# Minibinder substitutions against an SDR family oxidoreductase

The target is an SDR family NAD(P)-dependent oxidoreductase from the Terrabacteria group.

Target sequence: MMIPQRQGLIVNISYWAGQKYMNNIMYGVSKCATDRLAKDMAHELREYGVTAVSLYPGLVRTERVLEVAEWFDMSNAESPEFTGLAIAALAADSHRLEKSGQVLVAADLALAYGFDDIDGRRVRPLTLETA

Starting binder sequence: SDRDVLSESRNGDVEAVIYEEDGKTYLYIRNEEYGEEIPFPLEPGDYDVEVYALDEDTFTIIIRPR

A model of the two together, with the target as the first chain:
Amino acid sequence: MMIPQRQGLIVNISYWAGQKYMNNIMYGVSKCATDRLAKDMAHELREYGVTAVSLYPGLVRTERVLEVAEWFDMSNAESPEFTGLAIAALAADSHRLEKSGQVLVAADLALAYGFDDIDGRRVRPLTLETA
Amino acid sequence: SDRDVLSESRNGDVEAVIYEEDGKTYLYIRNEEYGEEIPFPLEPGDYDVEVYALDEDTFTIIIRPR
């Protein structure tokens, strides 16, 4: 019996600024380019079984965000570790090639794979409208 | 009890490590601005990991089984 081969995984960390104006011009341009990079890598690497995705975290509880937390709705914020949980779940998914080239939302992956944030919180995915 | 580092990569503020401990394989990813490192289980095996970072918010993680 042959164990299914799982090839490489490339995850680009991006954000909603790739799809609408947020922050400043160069921030949006860099995120848009990051999304495109995953799409084009997926095109070139699919024949080798390599998955390439662009991954959007939500609002992440970084030191920087925590310093100005009163300016944000923190009820749905993610731990810094939550993005890593999504990457690990992708790495463990033997069908991940079906996601190659896509923009993926970390909280959507959490719902699909069935994991919560490290504090037990069920994070609700952002959308283009709610980001 | 001792971890055996299989692969590691650091670029800018981002570090990724794949290691073995007690017969199990783990990945952790640390951004220096983020909090604690929490290992994430992977299927057992040998891996290479690479990180390429534009900045603390924009980076690429590459995970390859050997």

All structures and outcomes here are predicted by a model, and none is measured in an experiment.

## 1. Candidate L42I

L42I leaves predicted binding essentially unchanged. In this binder loop, leucine and isoleucine both rest against target Ala88, so the contact seems to tolerate either branching pattern. The starting design remains the current lead.

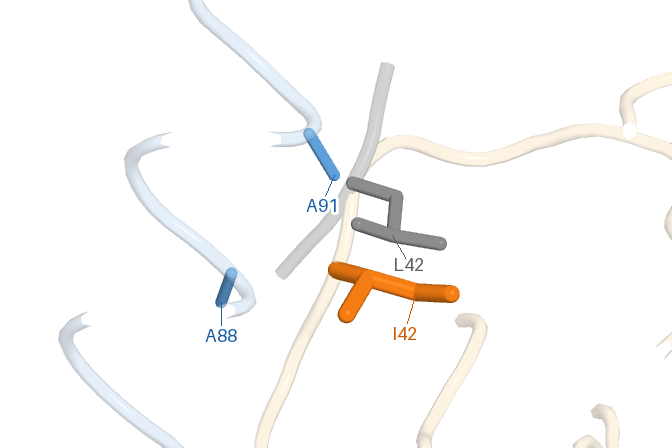
L42I near target Ala88 and Ala91, with the old side chain in gray, the new one in orange and target residues in blue. In every panel, a dashed line is a polar contact in that particular model; a bond that most other predictions lack is treated as absent in the text.

## 2. Candidate F40T, I61L

Together, F40T and I61L rank far better and become the current lead. On binder strand 4, the smaller Thr40 keeps phenylalanine's contacts with target Gly84 and Leu85 but gives up Glu81. On strand 6, Leu61 retains the backbone hydrogen bond to target Val11 and adds a nonpolar contact with target Ile87.

Binder Tyr34 also reaches target Val60, and binder Glu43 reaches target Ala92. The binder may sit more snugly along the target helix, though neither substitution can be credited alone.

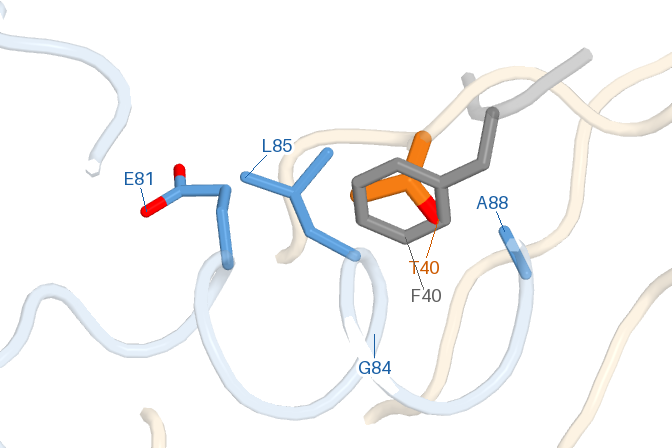
F40T with target Glu81, Gly84, Leu85 and Ala88.

## 3. Candidate F59M, L61V

With F59M and L61V, predicted binding is greatly reduced. Both strand 6 positions keep their backbone hydrogen bonds, and they still touch target Ile13 and Ile87, respectively. Binder Thr60 loses its packing against target Asn12, while binder Asp57 gains a hydrogen bond to target Tyr27. The smaller side chains may fill the interface less well, but the contacts hardly explain so large a drop.

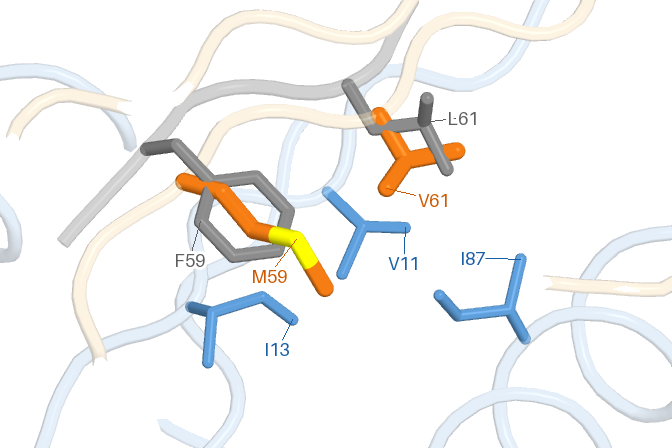
L61V and F59M with target Val11, Ile13 and Ile87.

## 4. Candidate I38D, E43D, F59L

The combination of I38D, E43D and F59L is far less likely to bind, by the model. In the current lead, these binder positions touch target Glu81, Ala92 and Ile13, respectively. The candidate cannot be placed reliably, so its contacts are unknown. An aspartate beside target Glu81 could be repelled, but the other substitutions may contribute too.

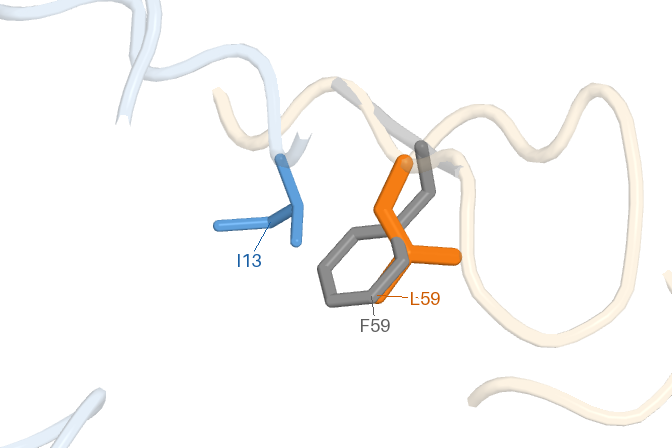
F59L beside target Ile13.

## 5. Candidate E56V

E56V is expected to hurt. Glu56, in a binder loop, forms a salt bridge with target Arg64, whereas the uncharged valine finds no lasting partner. Binder Thr58 also slips away from target Thr34. Losing the charge pair is a plausible cause.

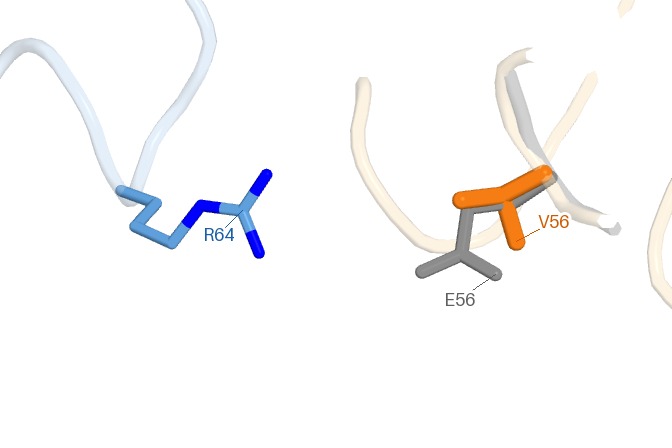
E56V beside target Arg64.

## 6. Candidate L27E

L27E ranks far worse than the current lead. Leu27, on binder strand 3, only grazes target Ile87, and the glutamate variant yields no dependable binding geometry. So faint a contact explains little. A charge here may instead disturb the binder's own core or the nonpolar interface beside it.

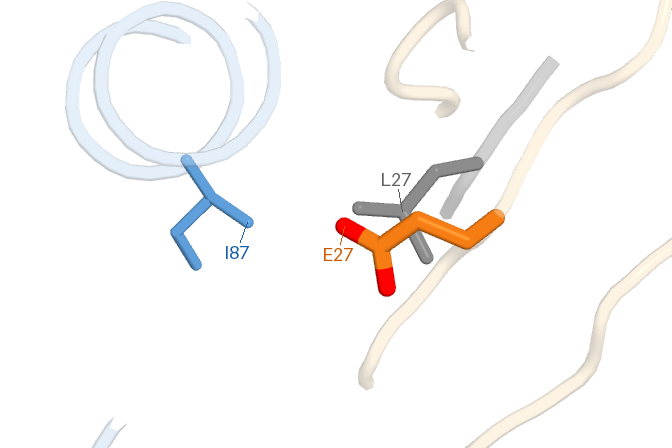
L27E beside target Ile87.

## 7. Candidate Y34F

Y34F ranks about level with the current lead and is not kept. From this binder loop, either ring lies against target Val60, Thr62 and Pro80, which suggests that the tyrosine hydroxyl adds little.

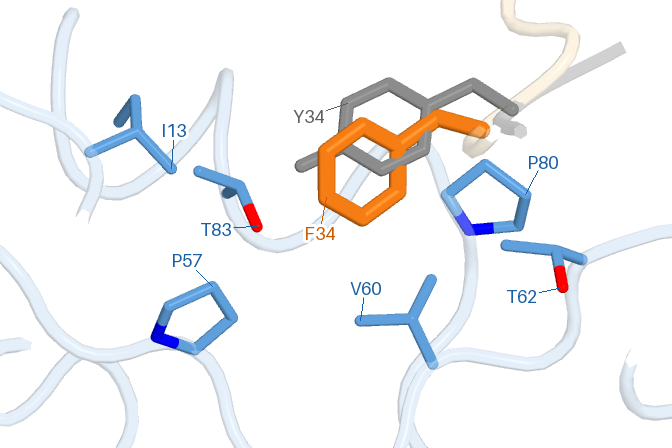
Y34F among target residues including Val60, Thr62 and Pro80.

## 8. Candidate I38F, E43P

I38F with E43P improves predicted binding, and both enter the current lead. On binder strand 4, Phe38 keeps isoleucine's contact with target Glu81 and extends to Pro80. In the following loop, binder Pro43 touches target Ala91 as well as Ala92. Binder Thr40 also gains a hydrogen bond to the backbone of target Gly84.

A broad ring suits a proline surface, and a compact nonpolar residue suits alanines, so either substitution could be responsible.

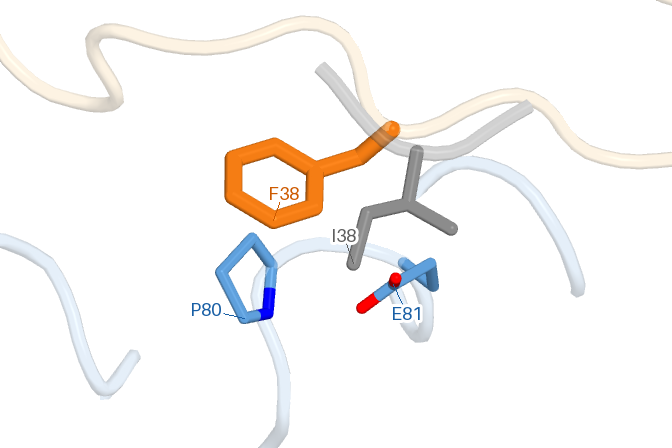
I38F with target Pro80 and Glu81.

## 9. Candidate Y34D

Y34D is superior by the score and becomes the current lead. The tyrosine leans on target Val60 and Thr62, while the aspartate has no persistent contact. Salt bridges from binder Glu33 to target Arg64 and from binder Asp57 to target Lys31 disappear, and binder Glu32 approaches the similarly charged target Glu63. These changes look unfavorable and do not explain the gain.

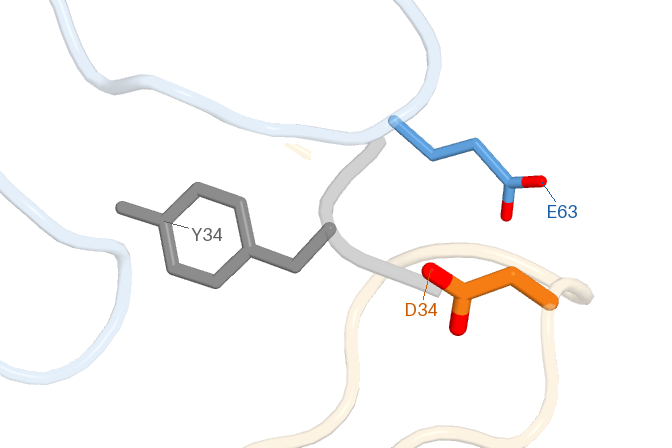
Y34D near target Glu63, with the old binder laid onto the new pose.

## 10. Candidate E36F

E36F ranks worse. Glu36, on binder strand 4, has no regular partner, and phenylalanine reaches target Thr62 and Pro80. Meanwhile binder Thr40 loses contact with target Glu81, and binder Glu32 moves away from target Glu63. The ring may gain its contacts at the expense of the fit farther along the strand in this particular design.

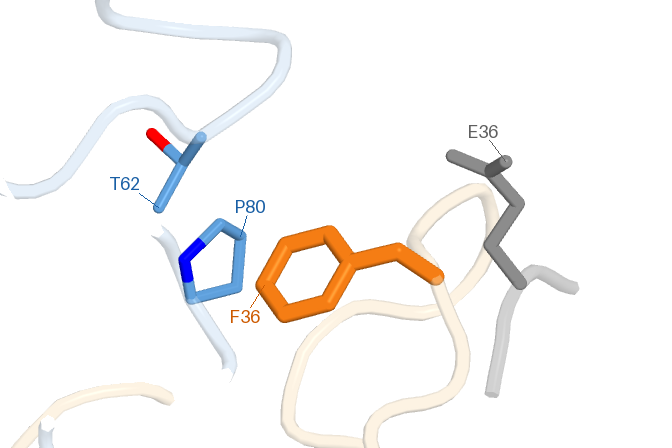
E36F with target Thr62 and Pro80.

## 11. Candidate L42A, Y47R

Pairing L42A with Y47R is expected to hurt badly. Binder Ala42 keeps only a trace of leucine's contact with target Ala88. On strand 5, where Tyr47 does not consistently meet the target, arginine brings a positive charge near target Arg96. Binder Pro43 shifts from target Ala92 to Ala88, and binder Thr40 loses its hydrogen bond. Lost packing and charge repulsion are both plausible causes.

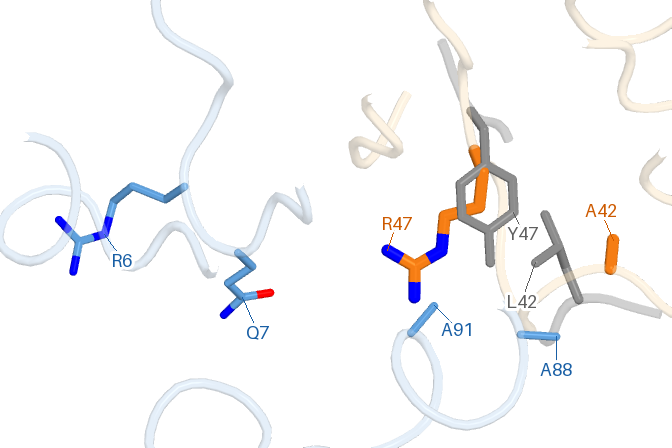
L42A and Y47R with target Arg6, Gln7, Ala88 and Ala91.

## 12. Candidate D34E

D34E sharply reduces predicted binding. Unlike aspartate, the longer glutamate reaches target Thr62, and binder Asp57 regains its salt bridge with target Lys31. However, binder Thr40 loses both its contact with target Glu81 and its hydrogen bond to target Gly84. Since the charge is the same, side-chain length or loop shape probably matters here.

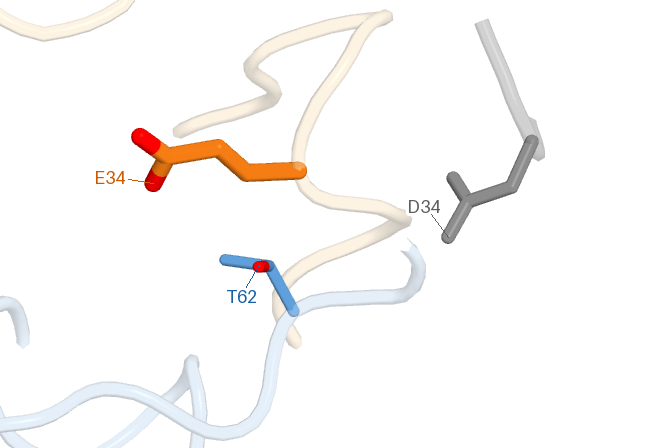
D34E near target Thr62, with the old binder laid onto the new pose.

## 13. Candidate L61F, R64Q

L61F plus R64Q, both on binder strand 6, is inferior by the score. Phe61 preserves leucine's contacts and adds target Ile13, while binder position 64 only brushes target Gly8 before and after. Binder Leu27 and Ile29 gain contacts on the target helix, but binder Phe38 leaves target Pro80 and binder Thr40 leaves target Glu81. The larger ring may tilt the binder, although its effect is not isolated.

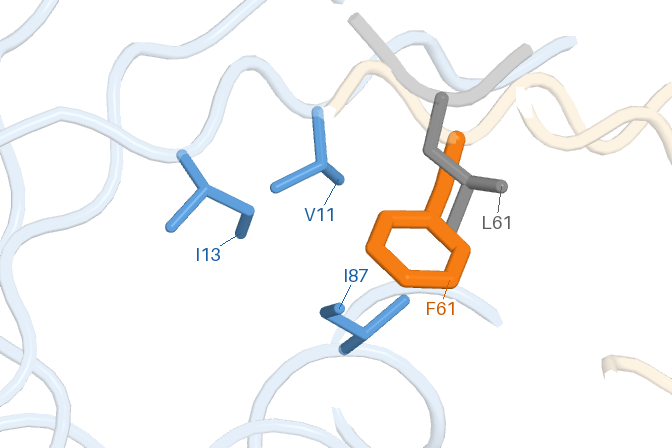
L61F with target Val11, Ile13 and Ile87.

## 14. Candidate D34N, T58S

The candidate with D34N and T58S ranks far worse. Binder Asn34 picks up a contact with target Thr62. On strand 6, Ser58 keeps the hydrogen bond to target Lys31 and adds one to the backbone of target Ile13, while binder Leu54 takes over the contact with target Thr34. Binder Glu33 pairs with target Arg64 again.

Binder Thr40 suffers the same losses as with D34E. That resemblance points toward the replacement of Asp34, without proving it.

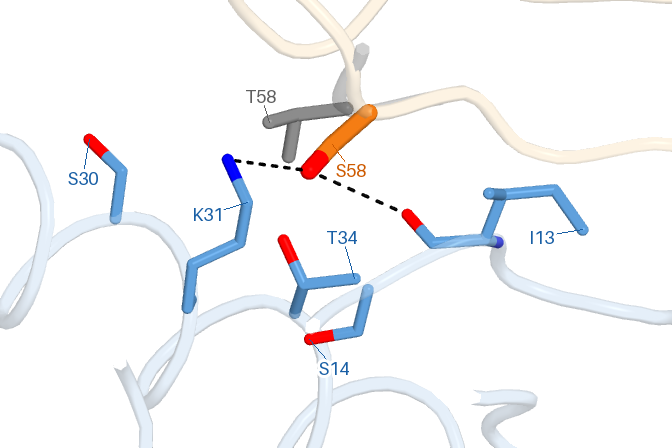
T58S with target Ile13, Ser14, Ser30, Lys31 and Thr34.

## 15. Candidate L61A, P65I

L61A and P65I make binding less likely, by the model. Binder Ala61 keeps its backbone bond but no longer reaches target Ile87. Farther along strand 6, Ile65 retains the contact with target Gln7 and adds a backbone hydrogen bond to it, perhaps through the amide hydrogen that proline lacks. Binder Phe38 and Thr40 lose target Pro80 and Glu81, respectively, so lost packing may outweigh the longer strand pairing.

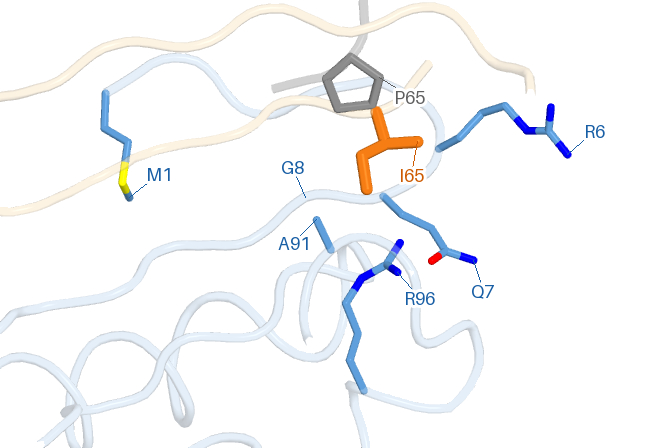
P65I among target residues including Arg6, Gln7 and Gly8.

## 16. Candidate D34E, P41D

D34E combined with P41D is far inferior by the score. Neither acid at binder position 34 holds a contact here, and position 41, on strand 4, stays at the fringe of target Ala88. Binder Phe38 and Thr40 again part from target Pro80 and Glu81. Because D34E alone already ranks far worse, little can be concluded about P41D.

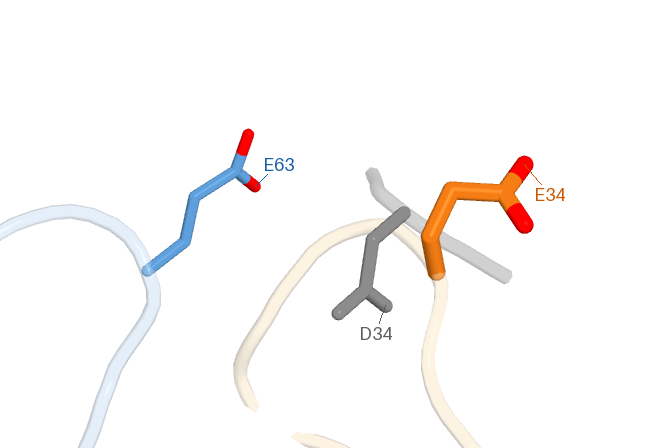
D34E near target Glu63.

## 17. Candidate I29L, E56W

After I29L and E56W, predicted binding is reduced. Either residue at binder position 29, on strand 3, just skims target Ile87. Binder Glu56 now touches target Arg64 only lightly, whereas tryptophan lies against both Arg64 and Thr62 of the target.

Binder Phe38 trades target Pro80 for Ile118, binder Thr40 loses target Glu81, and binder Thr58 loses target Thr34. Making room for the bulky indole may displace these established contacts.

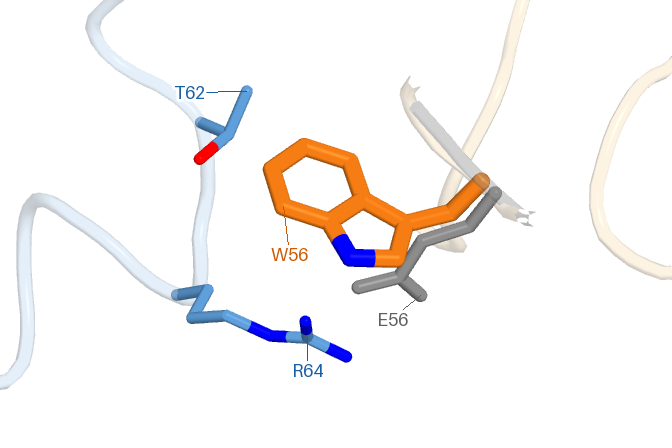
E56W with target Thr62 and Arg64.

## 18. Candidate E36F, T40V, T58S

E36F, T40V and T58S together rank better and become the current lead. Replacing an unengaged glutamate, binder Phe36 settles against target Val60, Thr62, Pro80 and Thr83. Binder Val40 gives up threonine's hydrogen bond but holds target Glu81, Gly84 and Leu85. Binder Ser58 keeps target Lys31 and Thr34 and adds a hydrogen bond to the backbone of target Ile13. Binder Asp34 now pairs its backbone with target Glu63 and Arg64.

E36F ranks worse alone, and T58S appears earlier in a candidate that ranks far worse, so context seems to matter. Valine may let the strand accommodate the new ring, but T40V is never tested alone.

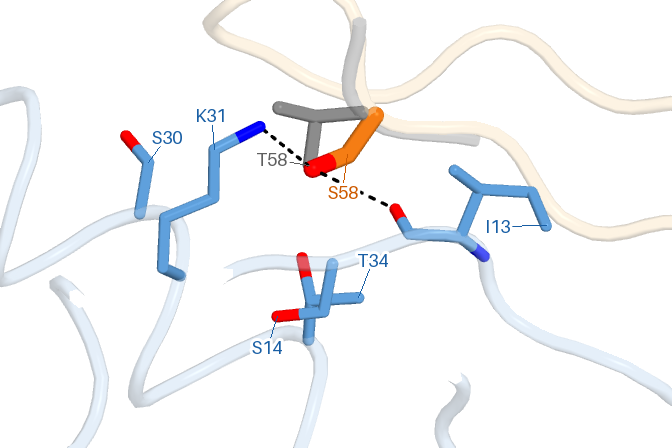
T58S with target Ile13, Ser14, Ser30, Lys31 and Thr34.

## The final design and what the predictions favor

Candidate 18 is the best overall. It ranks far better than the start, and its interface is predicted with confidence. It carries Y34D, E36F, I38F, F40V, E43P, T58S and I61L.

Final binder sequence: SDRDVLSESRNGDVEAVIYEEDGKTYLYIRNEEDGFEFPVPLPPGDYDVEVYALDEDSFTLIIRPR

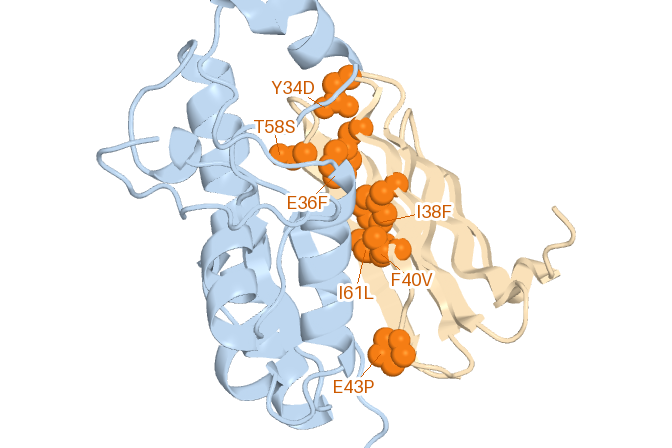
The whole final complex, with the target in pale blue, the binder in pale orange and side chains that differ from the start as orange spheres.

The predictions favor a binder that pairs strand to strand with the target, using the backbone of positions 59, 61 and 63 to bind target Ile13, Val11 and Leu9. Along this binder strand, the preferred set is a small hydrogen-bonding residue at 58, phenylalanine at 59 and leucine at 61. Candidates with smaller or larger residues at 61 rank worse, though each carries another substitution.

Against the target surface from Pro80 to Ala92, the model favors a nonpolar binder face: rings at 36 and 38 together with a compact valine at 40, leucine or isoleucine at 42, and proline at 43. In the binder's loops it prefers aspartate at 34, where even glutamate does far worse, and glutamate over valine at 56.

The predictions argue against an acid at binder position 27 and, less certainly, against an acid at 38, arginine at 47 or alanine at 42. They also discourage adding contacts at the cost of those around target Pro80 and Glu81, a trade that recurs among the lower-ranked candidates.